Fitting a nanobody to a DUF5678 domain-containing protein

This site asks one binder to satisfy several kinds of chemistry. Oily side chains on helices and a strand need covering, while the charged groups and strand backbone beside them need polar partners if they give up water. The target is a DUF5678 domain-containing protein, and the binder is a nanobody.

Target sequence: MKENMQNNLDLATMDSWYADHFEELLEKYAGKAIAVLNNEVVAVADTEQEADQLAREEHPNQVPLVLAIPTEEELVCLL

Starting nanobody: QVQLVESGGGLVQTGDSLRLSCAASGRTSDIYAMGWFRQAPGKERELVAAITWRFGITYYADFAKGRFTISRDNAKNMLYLRMSSLKPEDTAVYYCAAADSSGSDLLLGNPAYWGQGTQVTVSS

Predicted complex (target, then binder):
């Protein structure tokens, strides 16, 4: 309920959040996956599935948004 | 106008894996997210998983976690759902869906575009 109540946020709004925090996330988590609840990173793992699972274990009533943070090599392909 | 065409459905056994594909064509430049919904007989359509197009941010319903993987190929305008460890309760018609800049949102269940659906049947 709480993540569904990200209060009329759509998936495009989460992309904007990621863009705004990209350098920080790259610095801390390059090559890892993260799970995000309420604009906070709540789990970090080697894969998106692991990050999702960790986040749901700590926050069982919430559904996280999950993404992989690129490596420097992968970042060149995104640009 | 965007057209979404699903493929990859079929009859499989409990424990099998299956990959669904969805090809998007038409005026796709405004699509910012795509996802999969499913509808079992007598049930309401429900979101399975969604992914944002630019950065690949994903959402998974609780029943899908650990078993299903959503992915996309932006260059080919393709969306995928890999389903593993399938159970009879996963039997449903699976629909590809897309959200565009008109205020549609997959998390709210109001995509702008739907495919025609592909049947997945999981036998015991």
């Amino acid at each position: 309920m709480k993540e569904n109540m990200q209060n009329n946020l759509d998936l495009a709004t989460m992309d904007s959040w990621y863009a705004d925090h990209f350098e920080e996330l790259l610095e801390k988590y390059a090559g890892k996956a993260i799970a995000v609840l309420n604009n906070e990173v709540v789990a970090v793992a080697d894969t998106e599935q692991e990050a999702d699972q960790l986040a749901r274990e700590e926050h069982p009533n919430q559904v996280p948004l999950v993404l992989a943070i690129p490596t420097e090599e992968e970042l060149v392909c995104l640009l | 106008q965007v057209q979404l065409v699903e493929s990859g459905g079929g009859l499989v056994q409990t424990g099998d894996s299956l990959r669904l594909s969805c090809a998007a064509s038409g005026r796709t430049s405004d699509i910012y997210a795509m996802g999969w919904f499913r509808q079992a007989p007598g049930k309401e359509r429900e979101l399975v998983a969604a992914i944002t197009w630019r950065f690949g941010i994903t959402y998974y319903a609780d029943f899908a976690k650990g078993r299903f993987t959503i992915s996309r190929d932006n260059a080919k305008n393709m969306l995928y759902l890999r389903m593993s460890s399938l159970k009879p309760e996963d039997t449903a018609v699976y629909y590809c869906a897309a959200a565009d800049s008109s205020g549609s949102d997959l998390l709210l269940g109001n995509p702008a575009y739907w495919g025609q659906g592909t049947q997945v049947t999981v036998s015991s």

All structures and effects on binding described here come from a prediction model, not from laboratory tests. Numbering runs sequentially along each chain, without an antibody scheme. Substitutions are always in the binder, and each round is compared with the template, the best design so far.

At the start, binder loop CDR2 spans the target helix bearing L11 and D15 and the strand from L65 to L67. CDR1 and CDR3 close around target L11, while the framework meets target R56.

Round 1. What happens with A33W in CDR1 and F55L in CDR2? Result: The calculation disfavors the pair. Binder A33 rested against target L11, and binder F55 covered target D15, Y18 and A19. The variant has no reliable placement, perhaps because tryptophan crowds the first spot or leucine covers too little of the second.

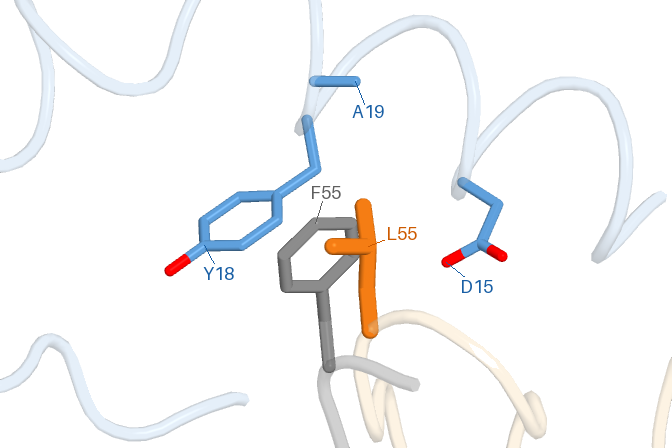
F55L near target D15, Y18 and A19, with the old side chain gray, the new one orange and target residues blue. Each close-up shows one of several predicted models, with close polar atoms joined by dashes; the text follows the consensus of the predictions, so the two can differ.

Round 2. How do T52I and R54P, both in CDR2, fare? Result: They are predicted to diminish binding, and the binding mode becomes uncertain. Binder T52 touched target L11 and hydrogen-bonded to target D15, which binder R54 only grazed. Isoleucine lacks threonine's hydroxyl and proline lacks a backbone NH, so either could leave the aspartate short of partners.

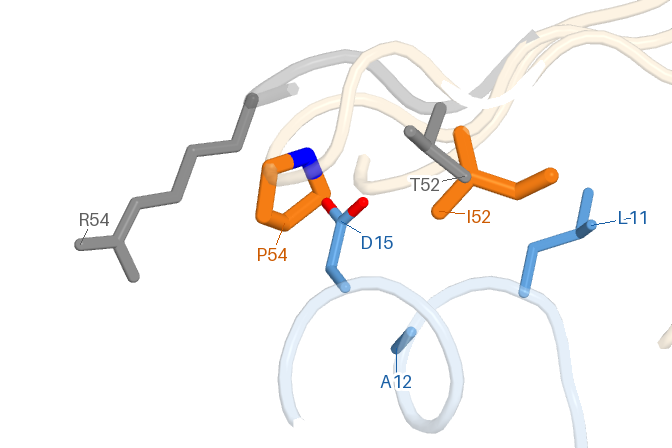
T52I and R54P, laid onto the earlier pose, near target L11, A12 and D15.

Round 3. What if CDR2 gains acids through R54E and T58D? Result: Predicted binding is essentially unchanged, and the template stays. Binder R54 had little contact to lose, while binder T58 hydrogen-bonded to the backbone of target V66. The variant cannot be positioned with confidence, so contacts do not explain the tie.

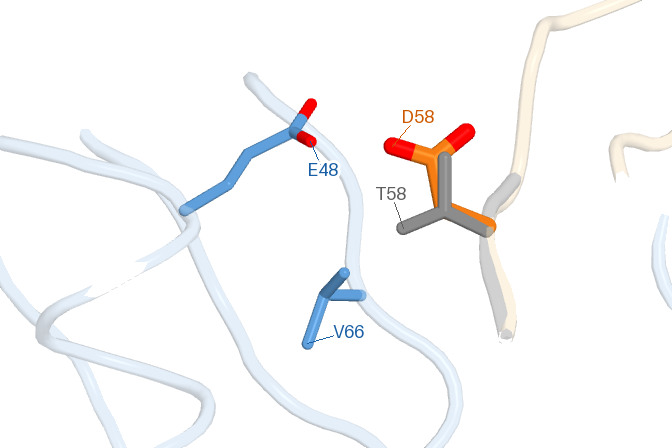
T58D near target E48 and V66.

Round 4. What follows from R54L in CDR2 with L108K in CDR3? Result: The calculation favors this pair, which becomes the template. Where arginine only brushed target D15, binder L54 lies against it, and the backbones of binder L54 and F55 both gain hydrogen bonds to it. Backbone NH groups suit a carboxylate, so a better-seated loop is a plausible cause. Binder position 108 has no lasting contact before or after, though an indirect contribution is possible.

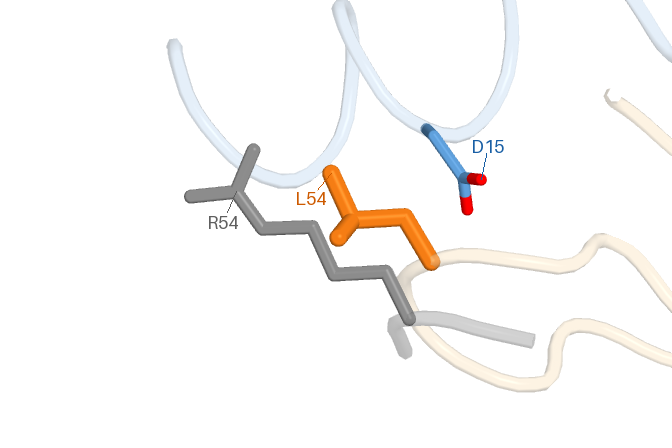
R54L beside target D15.

Round 5. What comes of Y32H in CDR1 with F55I in CDR2? Result: Predicted binding diminishes sharply, and no dependable arrangement emerges. Binder Y32 covered target L11 and A12, and binder F55 lay across the helix at target D15, Y18 and A19. A smaller, more polar ring and a branched aliphatic side chain may cover these surfaces poorly.

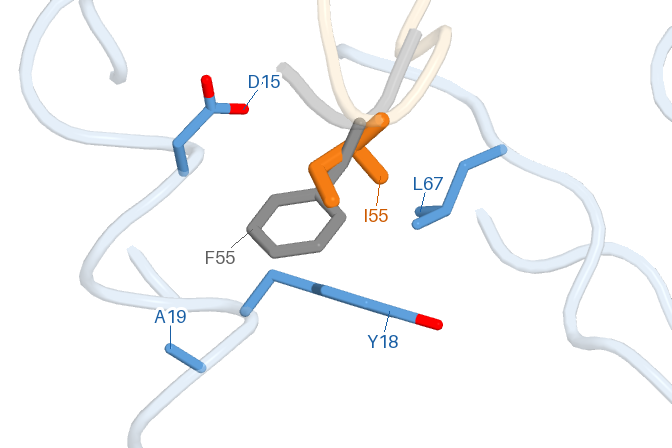
F55I near target D15, Y18, A19 and L67.

Round 6. How does CDR2 respond to T52L, L54A, F55L and T58I together? Result: The set is strongly disfavored by the calculation. Binder positions 52, 54 and 55 all hydrogen-bonded to target D15, and position 58 to target V66. Two hydroxyls and an aromatic ring disappear at once, so the loss of a clear pose cannot be assigned to one substitution.

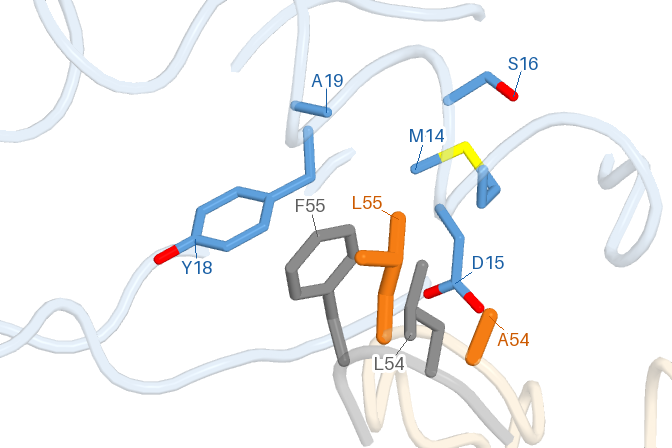
F55L and L54A, laid onto the earlier pose, near target D15, Y18 and A19.

Round 7. What about A33F in CDR1 with I57L in CDR2? Result: A large drop in binding is predicted, with the geometry left unresolved. Binder A33 met target L11, and binder I57 nestled among target M14, L65 and L67. Both replacements are hydrophobic, so shape is the likelier problem: phenylalanine adds bulk, and leucine moves the branch point.

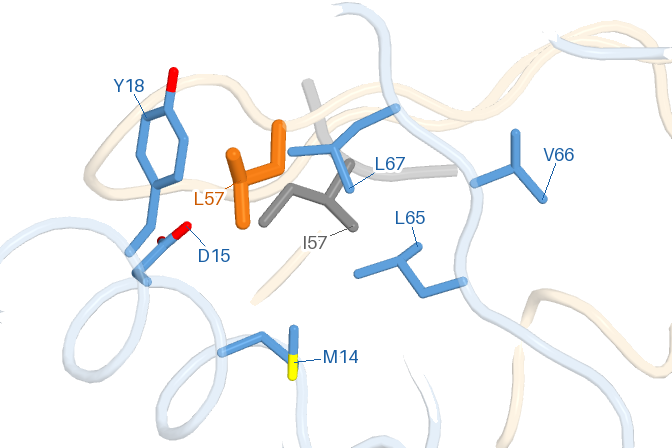
I57L near target M14, L65 and L67.

Round 8. Where do L54R and F55G in CDR2 lead? Result: The calculation heavily disfavors them and settles on no trustworthy pose. Both binder residues contacted target D15 and hydrogen-bonded to it through their backbones. Restoring arginine may undo that arrangement, while glycine removes the ring covering target Y18 and A19 and probably loosens the loop.

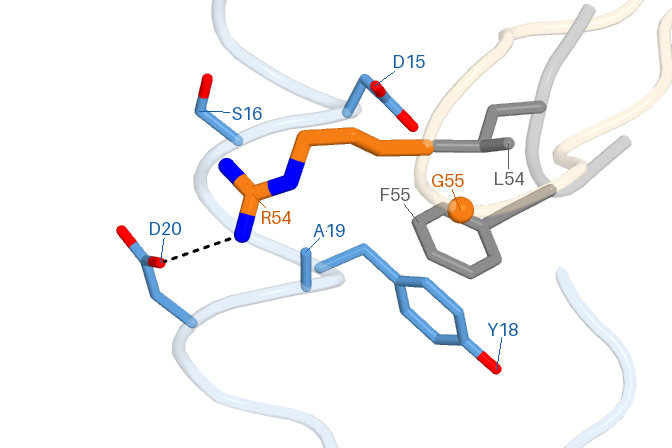
F55G and L54R near target D15, Y18 and A19.

Round 9. What do two CDR2 tyrosines, A50Y and W53Y, bring? Result: They are predicted to diminish binding greatly. Binder A50 only skimmed target L11, as binder W53 did target D15. These faint contacts explain little, and the variant's placement is doubtful, though tyrosine may be too large for the alanine's space.

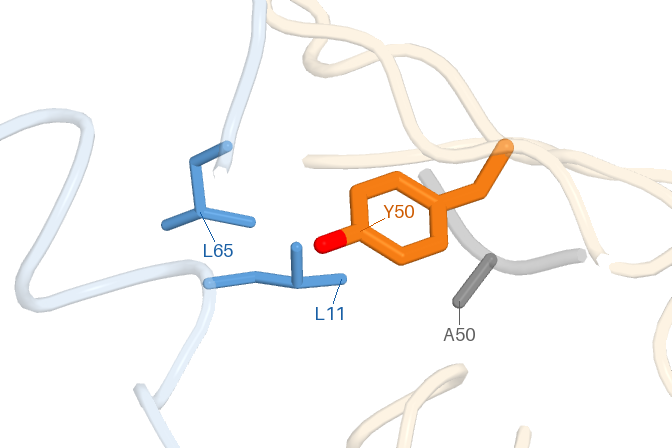
A50Y near target L11 and L65.

Round 10. How does T52I fare alongside Y59S in CDR2? Result: This combination is strongly disfavored by the calculation, with no secure binding mode. In the template, binder Y59 spreads over target M5, L9, V63 and L65, a hydrophobic patch that serine could hardly cover. The hydroxyl of binder T52, a partner for target D15, is also gone.

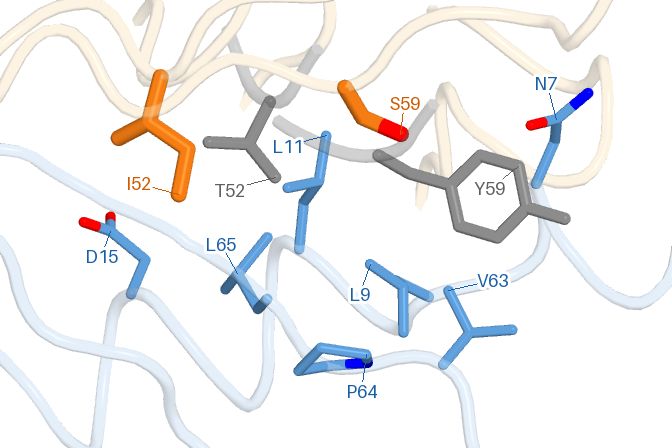
Y59S and T52I near target L9, L11, D15, V63 and L65.

Round 11. What is the effect of M34L in CDR1 with L54F in CDR2? Result: The calculation is about indifferent, so neither is kept. Binder F54 preserves leucine's contact and backbone hydrogen bond with target D15, suggesting that either hydrophobic side chain serves. Binder position 34 still has no persistent contact, and binder I57 reaches target Y18 without evident benefit.

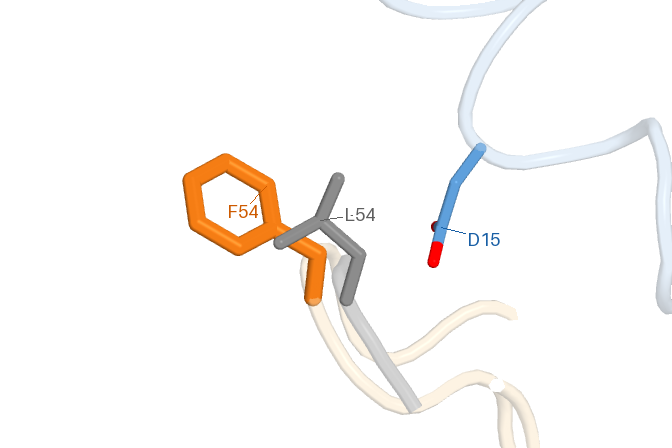
L54F beside target D15.

Round 12. What happens when A33L in CDR1 accompanies F55V in CDR2? Result: Binding is predicted to diminish steeply, and the nanobody's position becomes unclear. As in round 1, the binder grows next to target L11 and loses its ring over target Y18 and A19. Crowding, lost coverage or both could be responsible.

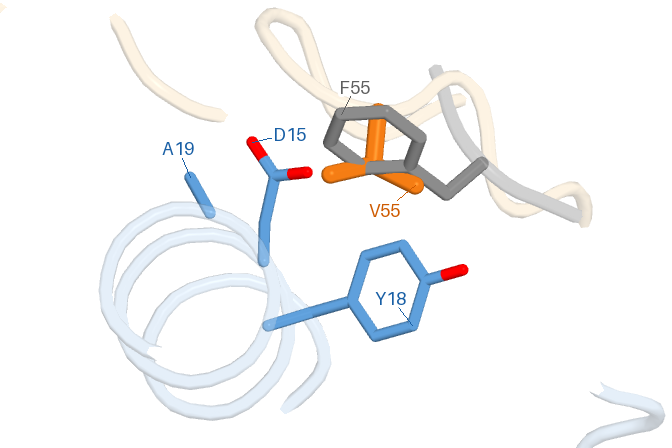
F55V near target D15, Y18 and A19.

Round 13. How do F55I in CDR2 and L107I in CDR3 compare with the template? Result: They are disfavored by the calculation, which yields no convincing pose. Binder L107 leaned on target L9 and L11, and isoleucine keeps its size and oiliness. Losing binder F55's flat face against the target helix seems the likelier cause.

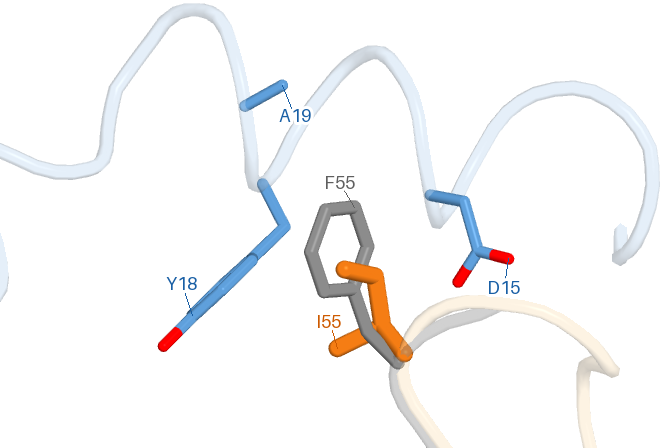
F55I near target D15, Y18 and A19.

Round 14. What does T52I do in company with G56F in CDR2? Result: The pair greatly diminishes predicted binding and leaves the complex ill-defined. Binder G56 sat at the fringe of target D15 and V66, where a phenyl ring may not fit. Binder position 52 again loses its hydroxyl beside target D15.

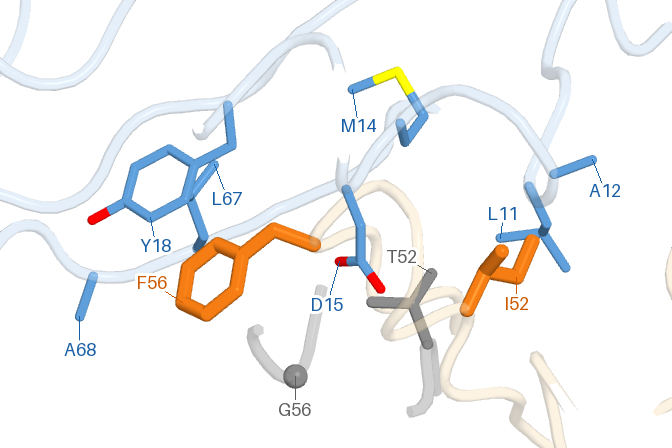
G56F and T52I, laid onto the earlier pose, near target L11, M14, D15 and L67.

Round 15. What follows from T58R in CDR2 with L107I in CDR3? Result: They are predicted to boost binding greatly and form the new template. Binder R58 gives up threonine's side-chain hydrogen bond to target V66, keeps the backbone pairing and reaches target E48 for a salt bridge. Binder Y60 also gains contact with V66. Since binder I107 touches target L9 and L11 just as leucine did, the salt bridge is the likelier source of the gain, although neither substitution is tested alone.

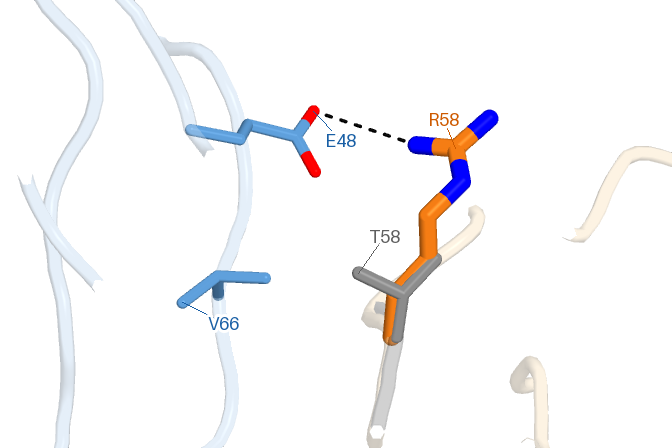
T58R near target E48 and V66.

Round 16. What comes of A33P in CDR1, W53H and G56N in CDR2, and D105N in CDR3? Result: The calculation favors the set, and all four are kept. Binder P33 extends alanine's contact from target L11 to A12. The backbone of binder H53 hydrogen-bonds to target D15, which tryptophan merely grazed, while binder N56 stays peripheral. Binder N105, unlike the aspartate before it, hydrogen-bonds to target L9's backbone and touches target D10, perhaps because the neutral amide avoids repulsion. Meanwhile, binder Y32 leaves target L11 and A12, and binder F55 leaves target A19. No single substitution can take the credit.

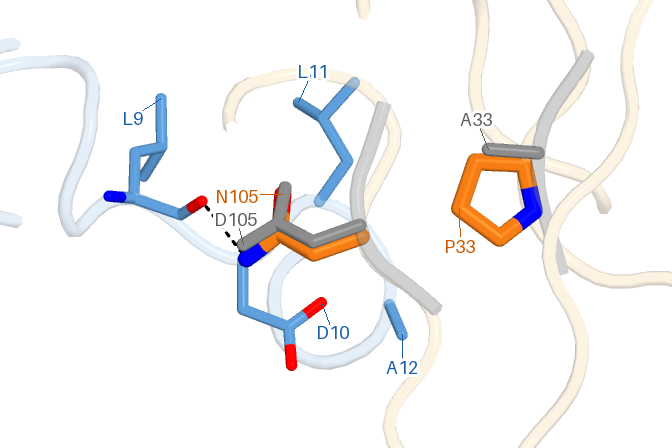
A33P and D105N near target L9, D10, L11 and A12.

The best design combines rounds 4, 15 and 16. It is strongly favored over the start by the calculation, and its interface is modelled with confidence.

Final nanobody: QVQLVESGGGLVQTGDSLRLSCAASGRTSDIYPMGWFRQAPGKERELVAAITHLFNIRYYADFAKGRFTISRDNAKNMLYLRMSSLKPEDTAVYYCAAADSSGSNLIKGNPAYWGQGTQVTVSS

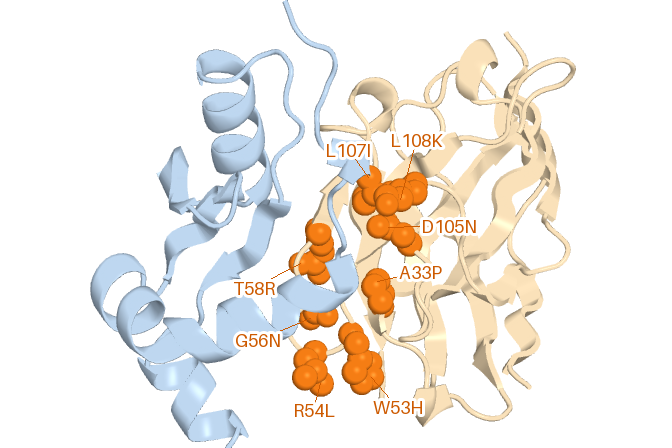
The final complex, with the target pale blue, the binder pale orange and side chains that differ from the start as orange spheres.

What does this target want? The predictions favor surrounding target D15 with hydrogen-bond donors: the hydroxyl of binder T52 and the backbone of binder positions 53 to 55, with leucine or phenylalanine at 54. They favor hydrophobic cover from binder F55 on target Y18, binder I57 on target M14, L65 and L67, and binder Y59 on target V63 and L65. Target L11 appears to suit compact proline or alanine at binder position 33 and an aliphatic residue at 107.

At the rim, the favored design pairs binder R58 with target E48 and the V66 backbone, binder D62 with target R56, and neutral binder N105 with target L9 and D10. The predictions argue against bulky hydrophobic residues at binder positions 33, 50 and 56, against losing the hydroxyl at 52 or the rings at 55 and 59, and against reshaping 57. Because substitutions always come in groups here, each of these preferences remains an inference.